# Side-chain swaps in a minibinder against an ImmA/IrrE family metallo-endopeptidase

The target is an ImmA/IrrE family metallo-endopeptidase from Nocardia.

Target sequence: MSEPLGYDACEHAVDLGIHVRTVPSVEPIVVWVPDIRSVIVQAELPPAEHNEAVAHGVAHAILERSWMVRRARMGRLPRIRVELAVHDLVVRRLIPVENLQEAVARFDSIELCAARLGVSVSILTHRLLNLKLSERRLIPPSRLDRLSWAGTETLPSGITCVWVEAPPASPFPWPAFRR

Starting binder sequence: MEERMSDEQARELYRFMRRFYRRYRRYMSRREKREWRRLYRQMKRGLAAGNPEQIERVFTEFIRFLIRVHRKLRR

All structures and binding outcomes here are computational predictions, not measurements.

## Trial 1: p.Met5Leu + p.Tyr21Phe

When p.Met5Leu + p.Tyr21Phe is introduced into the starting binder, predicted binding weakens. Binder Met5, in the N-terminal loop, originally rests against target Arg21, while binder Tyr21 in helix 1 has no stable contact. The variant cannot be placed reliably on the target, so its contacts offer no explanation. The starting binder remains the parent sequence, the best design so far and the basis for the next trial.

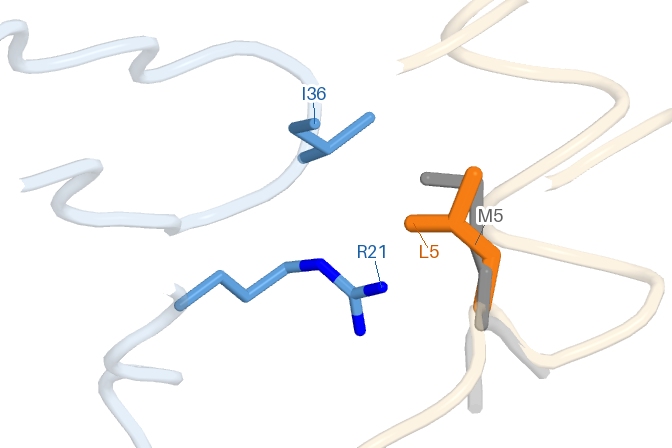
Binder swap p.Met5Leu beside target Arg21 and Ile36, with the old side chain gray, the new one orange and target residues blue. The close-ups each come from a single predicted structure, whose polar contacts are dashed; the text goes by what most predictions agree on, which may be fewer bonds.

## Trial 2: p.Glu2Gln + p.Arg74His

The p.Glu2Gln + p.Arg74His variant is predicted to be beneficial. Binder Glu2 has no consistent partner, whereas neutral Gln2 lies against target Arg21 and hydrogen-bonds to both the backbone and side chain of target Thr22. In helix 3, His74 only grazes target Arg79, where Arg74 had no stable contact. The new hydrogen bonds are the likelier cause, although neither swap is isolated. Both are carried forward.

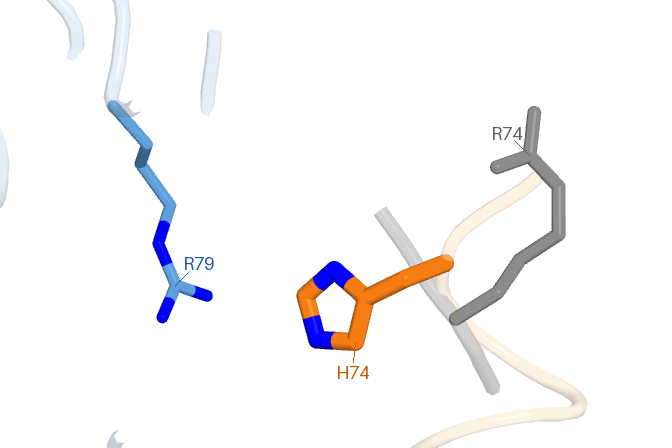
Binder swap p.Arg74His with target Arg79.

## Trial 3: p.Ile67Val

Following p.Ile67Val, predicted affinity increases over the parent sequence. Both side chains sit against target Pro28 and Val31, so the contacts alone do not explain the gain. Valine keeps the β-branched shape with one carbon fewer, which may let helix 3 fit this nonpolar patch more comfortably. The swap is retained.

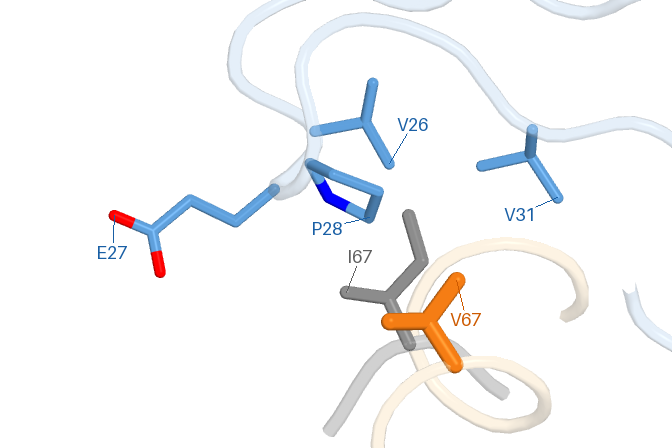
Binder swap p.Ile67Val with target Val26, Glu27, Pro28 and Val31.

## Trial 4: p.Phe16Ile + p.Arg23Thr

The pair p.Phe16Ile + p.Arg23Thr is predicted to underperform the parent sequence by a wide margin. In helix 1, Phe16 covers target Val33, Asp35 and Ile36, and binder Arg23 leans on target Pro167. No dependable binding position emerges for the variant. Loss of the broad aromatic surface is a plausible cause, but it cannot be separated from loss of the arginine. Neither swap is kept.

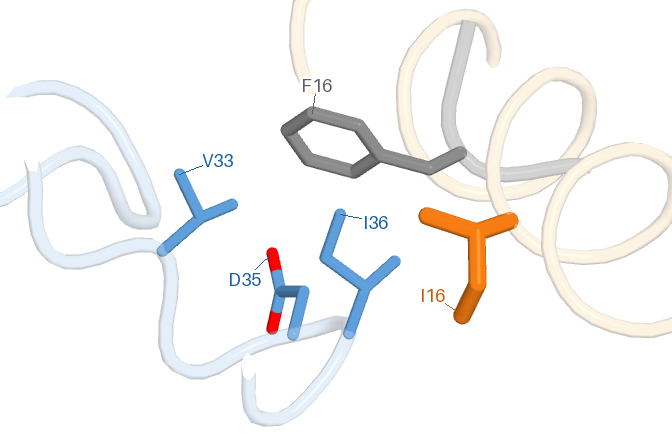
Binder swap p.Phe16Ile with target Val33, Asp35 and Ile36.

## Trial 5: p.Met5Tyr + p.His74Val

It seems that p.Met5Tyr + p.His74Val is strongly unfavorable to predicted binding. Binder Tyr5 meets target Arg21 as methionine does, while position 74 exchanges packing against target Ala176 for a glancing contact with target Arg79. Binder Gln2 and Glu3 lose their hydrogen bonds to target Thr22 and Arg21, suggesting that the pair unsettles the N-terminal loop. The parent sequence stands.

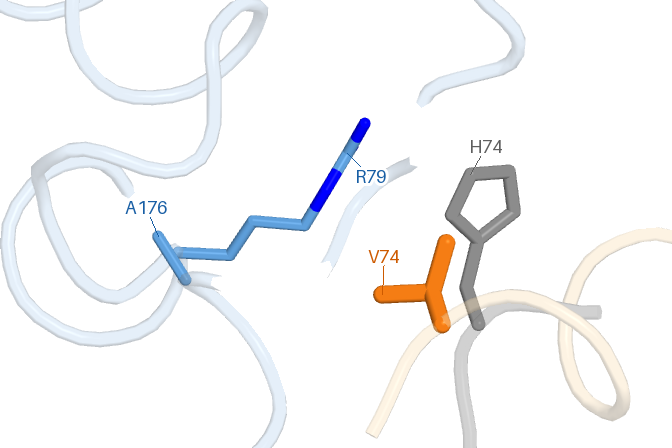
Binder swap p.His74Val with target Arg79 and Ala176.

## Trial 6: p.Gln9Phe + p.Arg64Tyr

Owing to p.Gln9Phe + p.Arg64Tyr, the modelled complex strengthens. Binder position 9 gives up a hydrogen bond to target His19, but its new ring spans target His19, Arg21 and Ile36. Binder Tyr64 preserves the arginine's hydrogen bond to the backbone of target Pro24 and adds packing against target Val23 and Val26. The binder shifts, and its Arg23 leaves target Pro167. Wider nonpolar burial by either ring could explain the gain, and both swaps are adopted.

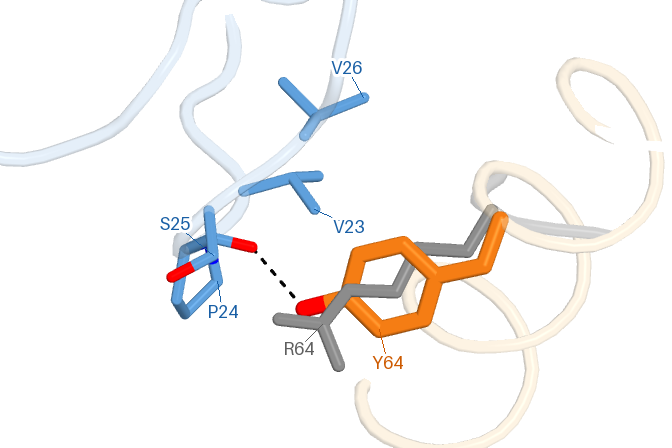
Binder swap p.Arg64Tyr with target Val23, Pro24, Ser25 and Val26.

## Trial 7: p.His70Met + p.His74Asn

When p.His70Met + p.His74Asn enters the parent sequence, predicted binding is essentially unchanged. Binder Met70 reaches target Val162 and Val164, whereas His70 has no lasting contact. Binder His74, which now lies against target Trp174, gives way to an asparagine that only brushes target Arg79. A gain and a loss may cancel. The pair is not carried forward.

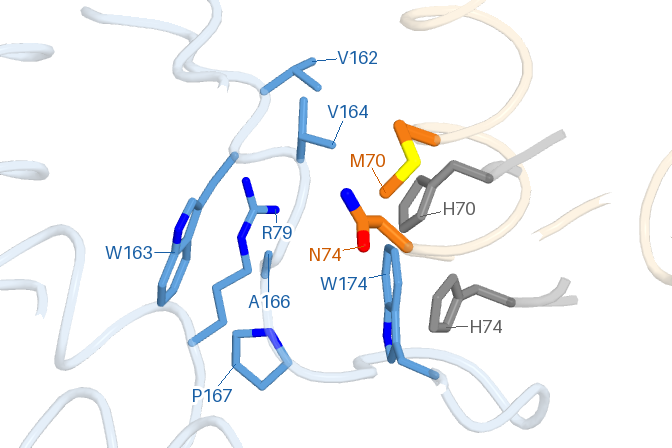
Binder swaps p.His70Met + p.His74Asn with target residues including Arg79, Val162, Val164 and Trp174.

## Trial 8: p.Met5Ile

The p.Met5Ile swap is computed to be inconsequential. Binder Met5 makes only marginal contact with target Arg21 in the parent sequence, and isoleucine sits against it more fully. That extra packing appears to count for little, and methionine stays.

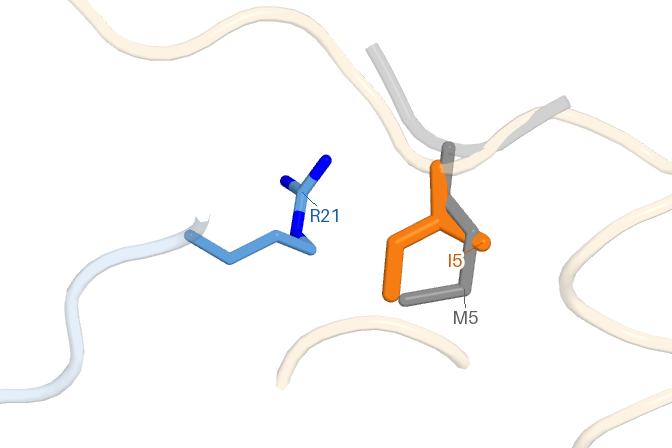
Binder swap p.Met5Ile with target Arg21, the old binder superimposed on the new pose.

## Trial 9: p.Phe16Tyr + p.His70Met

After p.Phe16Tyr + p.His70Met, expected affinity rises relative to the parent sequence. Binder Tyr16 keeps the ring contacts with target Val33, Asp35 and Ile36 and adds a hydrogen bond to target Glu165. Binder Met70 again lays its flexible, nonpolar chain against target Val162 and Val164.

As the pose adjusts, binder Gln2 gains contact with target Arg21 and binder Glu12 with target Ile36, while binder Phe59 leaves target Ile40. Either swap may contribute, and both join the parent sequence.

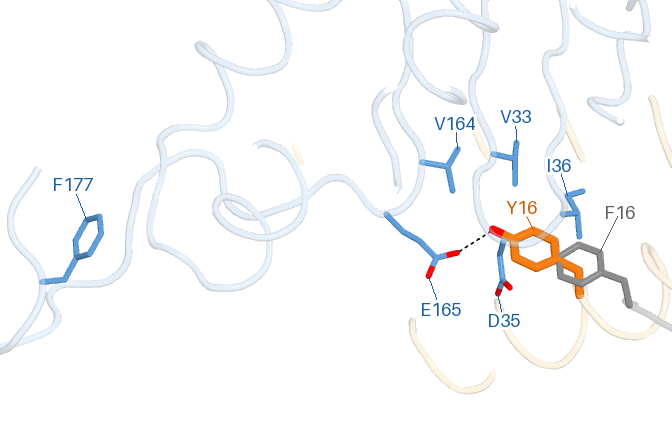
Binder swap p.Phe16Tyr with target residues including Val33, Asp35, Ile36 and Glu165.

## Trial 10: p.Arg19Asn + p.Thr60Trp

The p.Arg19Asn + p.Thr60Trp variant falls far behind the parent sequence in predicted binding. Short, neutral Asn19 cannot maintain the binder's salt bridge from this position to target Asp35. Binder Trp60 covers target Val23 as well as Pro24, the threonine's partner.

Binder Glu3 gains contacts with target His19, and binder Phe59 with target Ile40. However, binder Gln2 and Met5 come off target Arg21, and Gln2 loses its bond to the target Thr22 backbone. Both the missing charge and the rearranged loop may be costly. The pair is dropped.

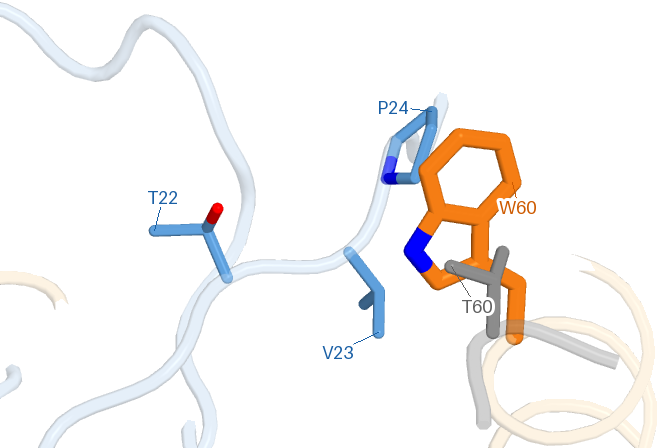
Binder swap p.Thr60Trp with target Thr22, Val23 and Pro24.

## Trial 11: p.Arg23Pro + p.Tyr24Ala

Placed in the parent sequence, p.Arg23Pro + p.Tyr24Ala appears unfavorable to modelled binding. Binder Arg23 now forms salt bridges with target Asp35 and Glu165, and binder Tyr24 rests against that glutamate. Their replacements touch target Pro167 instead. Binder Tyr16 and Arg19 also lose their polar links to the two acids, which new packing by binder Tyr27 and Tyr64 apparently does not offset. Proline may additionally distort helix 1. Neither swap is retained.

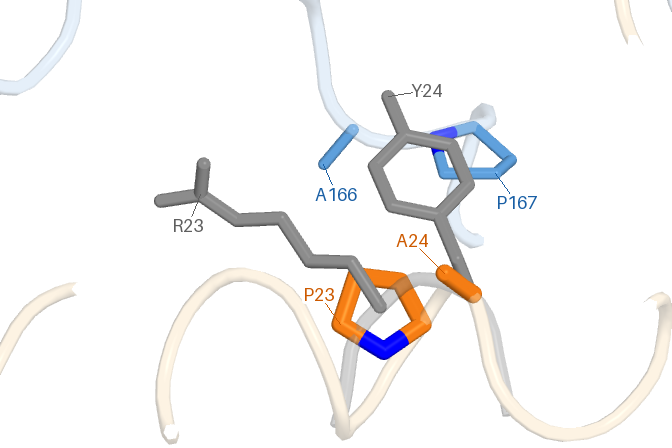
Binder swaps p.Arg23Pro + p.Tyr24Ala with target Ala166 and Pro167, the old binder superimposed on the new pose.

## Trial 12: p.Thr60Ser + p.Leu66Asp

With p.Thr60Ser + p.Leu66Asp, the predicted complex weakens sharply. Binder Leu66 lies against target Val164, whereas Asp66 finds no stable partner, and binder position 60 moves from target Pro24 to Val23. The binder shifts, regaining target Ile40 through Phe59 but losing N-terminal contacts with target Arg21 and Thr22. A charge facing a nonpolar surface is the likelier liability, though it is not tested alone. The parent sequence is unchanged.

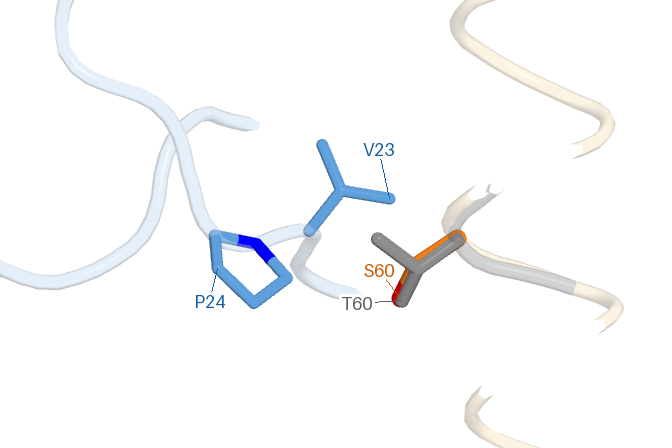
Binder swap p.Thr60Ser with target Val23 and Pro24, the old binder superimposed on the new pose.

## Trial 13: p.Val67Met

When p.Val67Met is introduced, predicted binding is greatly weakened. Binder Val67 contacts target Pro28, while methionine extends to target Ile29, Val31 and Val162. Binder Tyr64 meanwhile loses its packing against target Val23 and Val26. Together with the earlier advantage of valine over isoleucine, this suggests that a compact residue seats helix 3 best. Valine stays.

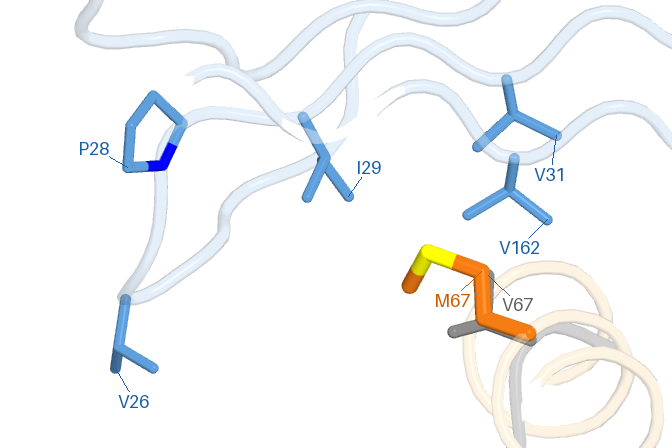
Binder swap p.Val67Met with target Val26, Pro28, Ile29, Val31 and Val162.

## Trial 14: p.Leu13Phe + p.Tyr64Ala

For p.Leu13Phe + p.Tyr64Ala, the computed effect on binding is negligible. Binder Ala64 loses the tyrosine's contacts with target Val23, Pro24 and Val26. Binder Phe13 settles against target Ile36, which leucine only skims. Elsewhere, binder Phe59 gains target Ile40 and binder Ile63 loses target Val23. Either the gains compensate or Tyr64 matters less than its contacts imply. The pair is not adopted.

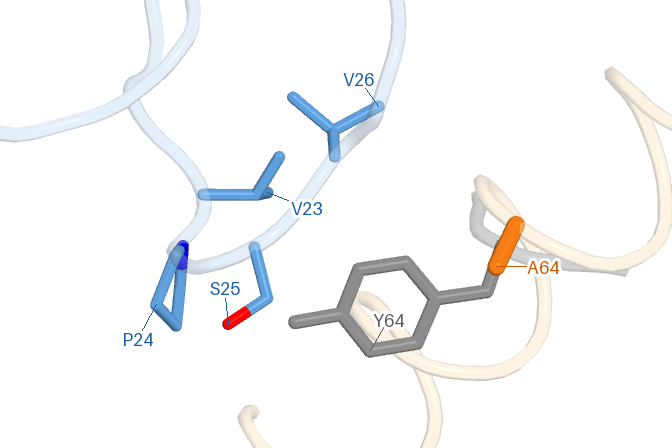
Binder swap p.Tyr64Ala with target Val23, Pro24, Ser25 and Val26.

## Trial 15: p.Leu66Trp

Following p.Leu66Trp, predicted affinity decreases. The binder's new indole meets target Val31 and Val33 in place of Val164, and the pose changes. Binder Met70 also loses target Val164, although binder His74 picks up target Trp174. Tryptophan is probably too bulky to preserve the packing around Val164, and leucine is kept.

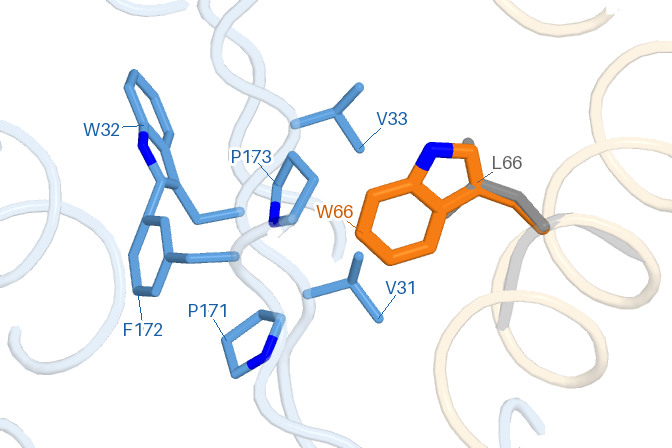
Binder swap p.Leu66Trp with target residues including Val31, Trp32 and Val33, the old binder superimposed on the new pose.

## Trial 16: p.Phe9Val + p.Phe59Ala

The pair p.Phe9Val + p.Phe59Ala is predicted to underperform the parent sequence severely. Both binder phenylalanines press against target Arg21, with Phe9 also covering target His19 and Ile36, and Phe59 target Val23. The variant has no trustworthy placement. Smaller side chains presumably leave this surface poorly covered, but the share of each swap is unknown. Both are discarded.

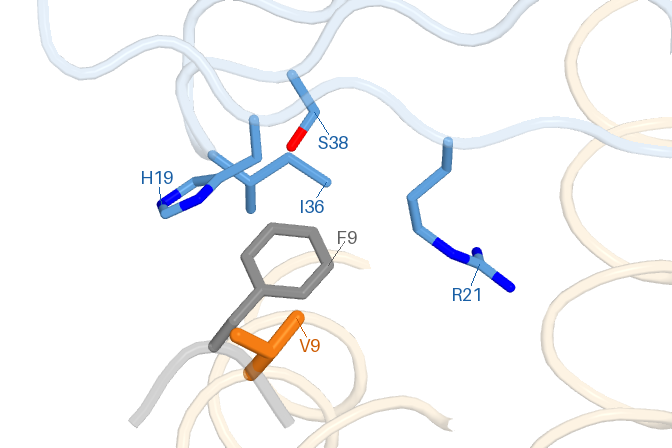
Binder swap p.Phe9Val with target His19, Arg21, Ile36 and Ser38.

## Trial 17: p.Tyr16Phe + p.Thr60Asp

It seems that p.Tyr16Phe + p.Thr60Asp is unfavorable to computed binding. Binder Phe16 retains the ring packing but lacks the hydrogen bond to target Glu165, which also loses its salt bridge with binder Arg23 and its contact with binder Tyr24. Binder Asp60 moves from target Pro24 to Val23, putting a charge beside a nonpolar residue. Either change could outweigh the packing gained at target Pro167 and Ile40. The parent sequence is retained.

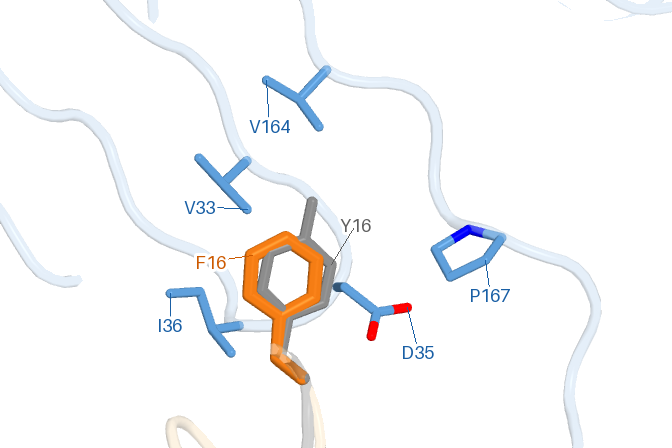
Binder swap p.Tyr16Phe with target residues including Val33, Asp35 and Ile36, the old binder superimposed on the new pose.

## Trial 18: p.Ile63Leu

Owing to p.Ile63Leu, the modelled complex weakens greatly. Binder Ile63 spans target Val23 and Ile40, while leucine reaches only Ile40. Binder Met5 and Phe9 also lose target Arg21, and binder Phe59 loses target Val23. Because the two side chains are isomers, the fit probably depends on where the chain branches. Isoleucine stays.

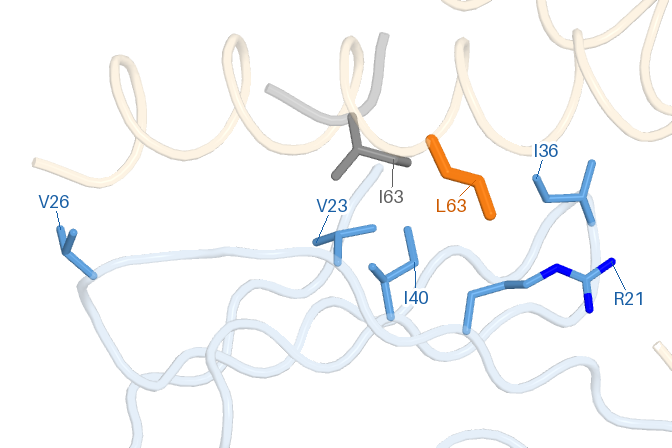
Binder swap p.Ile63Leu with target Arg21, Val23, Val26, Ile36 and Ile40.

## Final design

The best design comes from trial 9 and carries p.Glu2Gln + p.Gln9Phe + p.Phe16Tyr + p.Arg64Tyr + p.Ile67Val + p.His70Met + p.Arg74His. It is predicted to bind far better than the starting binder, with a confidently modelled interface.

Final binder sequence: MQERMSDEFARELYRYMRRFYRRYRRYMSRREKREWRRLYRQMKRGLAAGNPEQIERVFTEFIYFLVRVMRKLHR

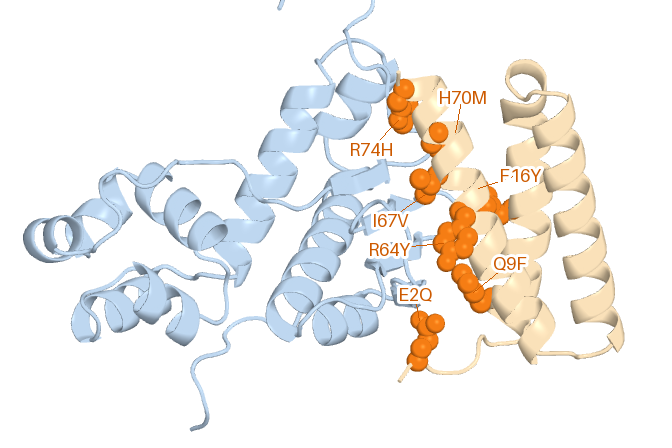
The whole final complex, with the target pale blue, the binder pale orange and side chains that differ from the start as orange spheres.

## What the predictions favor

Along binder helix 3, the predictions favor closely fitted aliphatic side chains: Ile63 against target Val23 and Ile40, Leu66 against target Val164, and Val67 against target Pro28. Single swaps support all three, making them the firmest preferences. Binder Met70 extends this surface to target Val162, although its own benefit is not isolated.

Paired swaps point to aromatic residues at binder positions 9 and 59, around target Arg21, which also forms a salt bridge with binder Glu56. Binder Tyr64 combines packing with a hydrogen bond to the target backbone, but alanine is tolerated there alongside Phe13.

The acidic target residues Asp35 and Glu165 appear to suit a hydroxyl-bearing ring at binder position 16 and arginines at 19 and 23. Binder Arg71 similarly pairs with target Glu27, though it is untested. In the binder's N-terminal loop, Gln2 and the Glu3 backbone supply hydrogen bonds to the target strand at Thr22 and Arg21.

The predictions argue against leucine at binder position 63, tryptophan at 66 and the larger isoleucine or methionine at 67. With less certainty, they disfavor aspartate at 60 or 66, removal of the rings at 9, 16 and 59, and loss of the arginines at 19 and 23. Larger side chains often touch more of the target while displacing contacts elsewhere, so the predictions favor additions that leave most of the surrounding interface in place.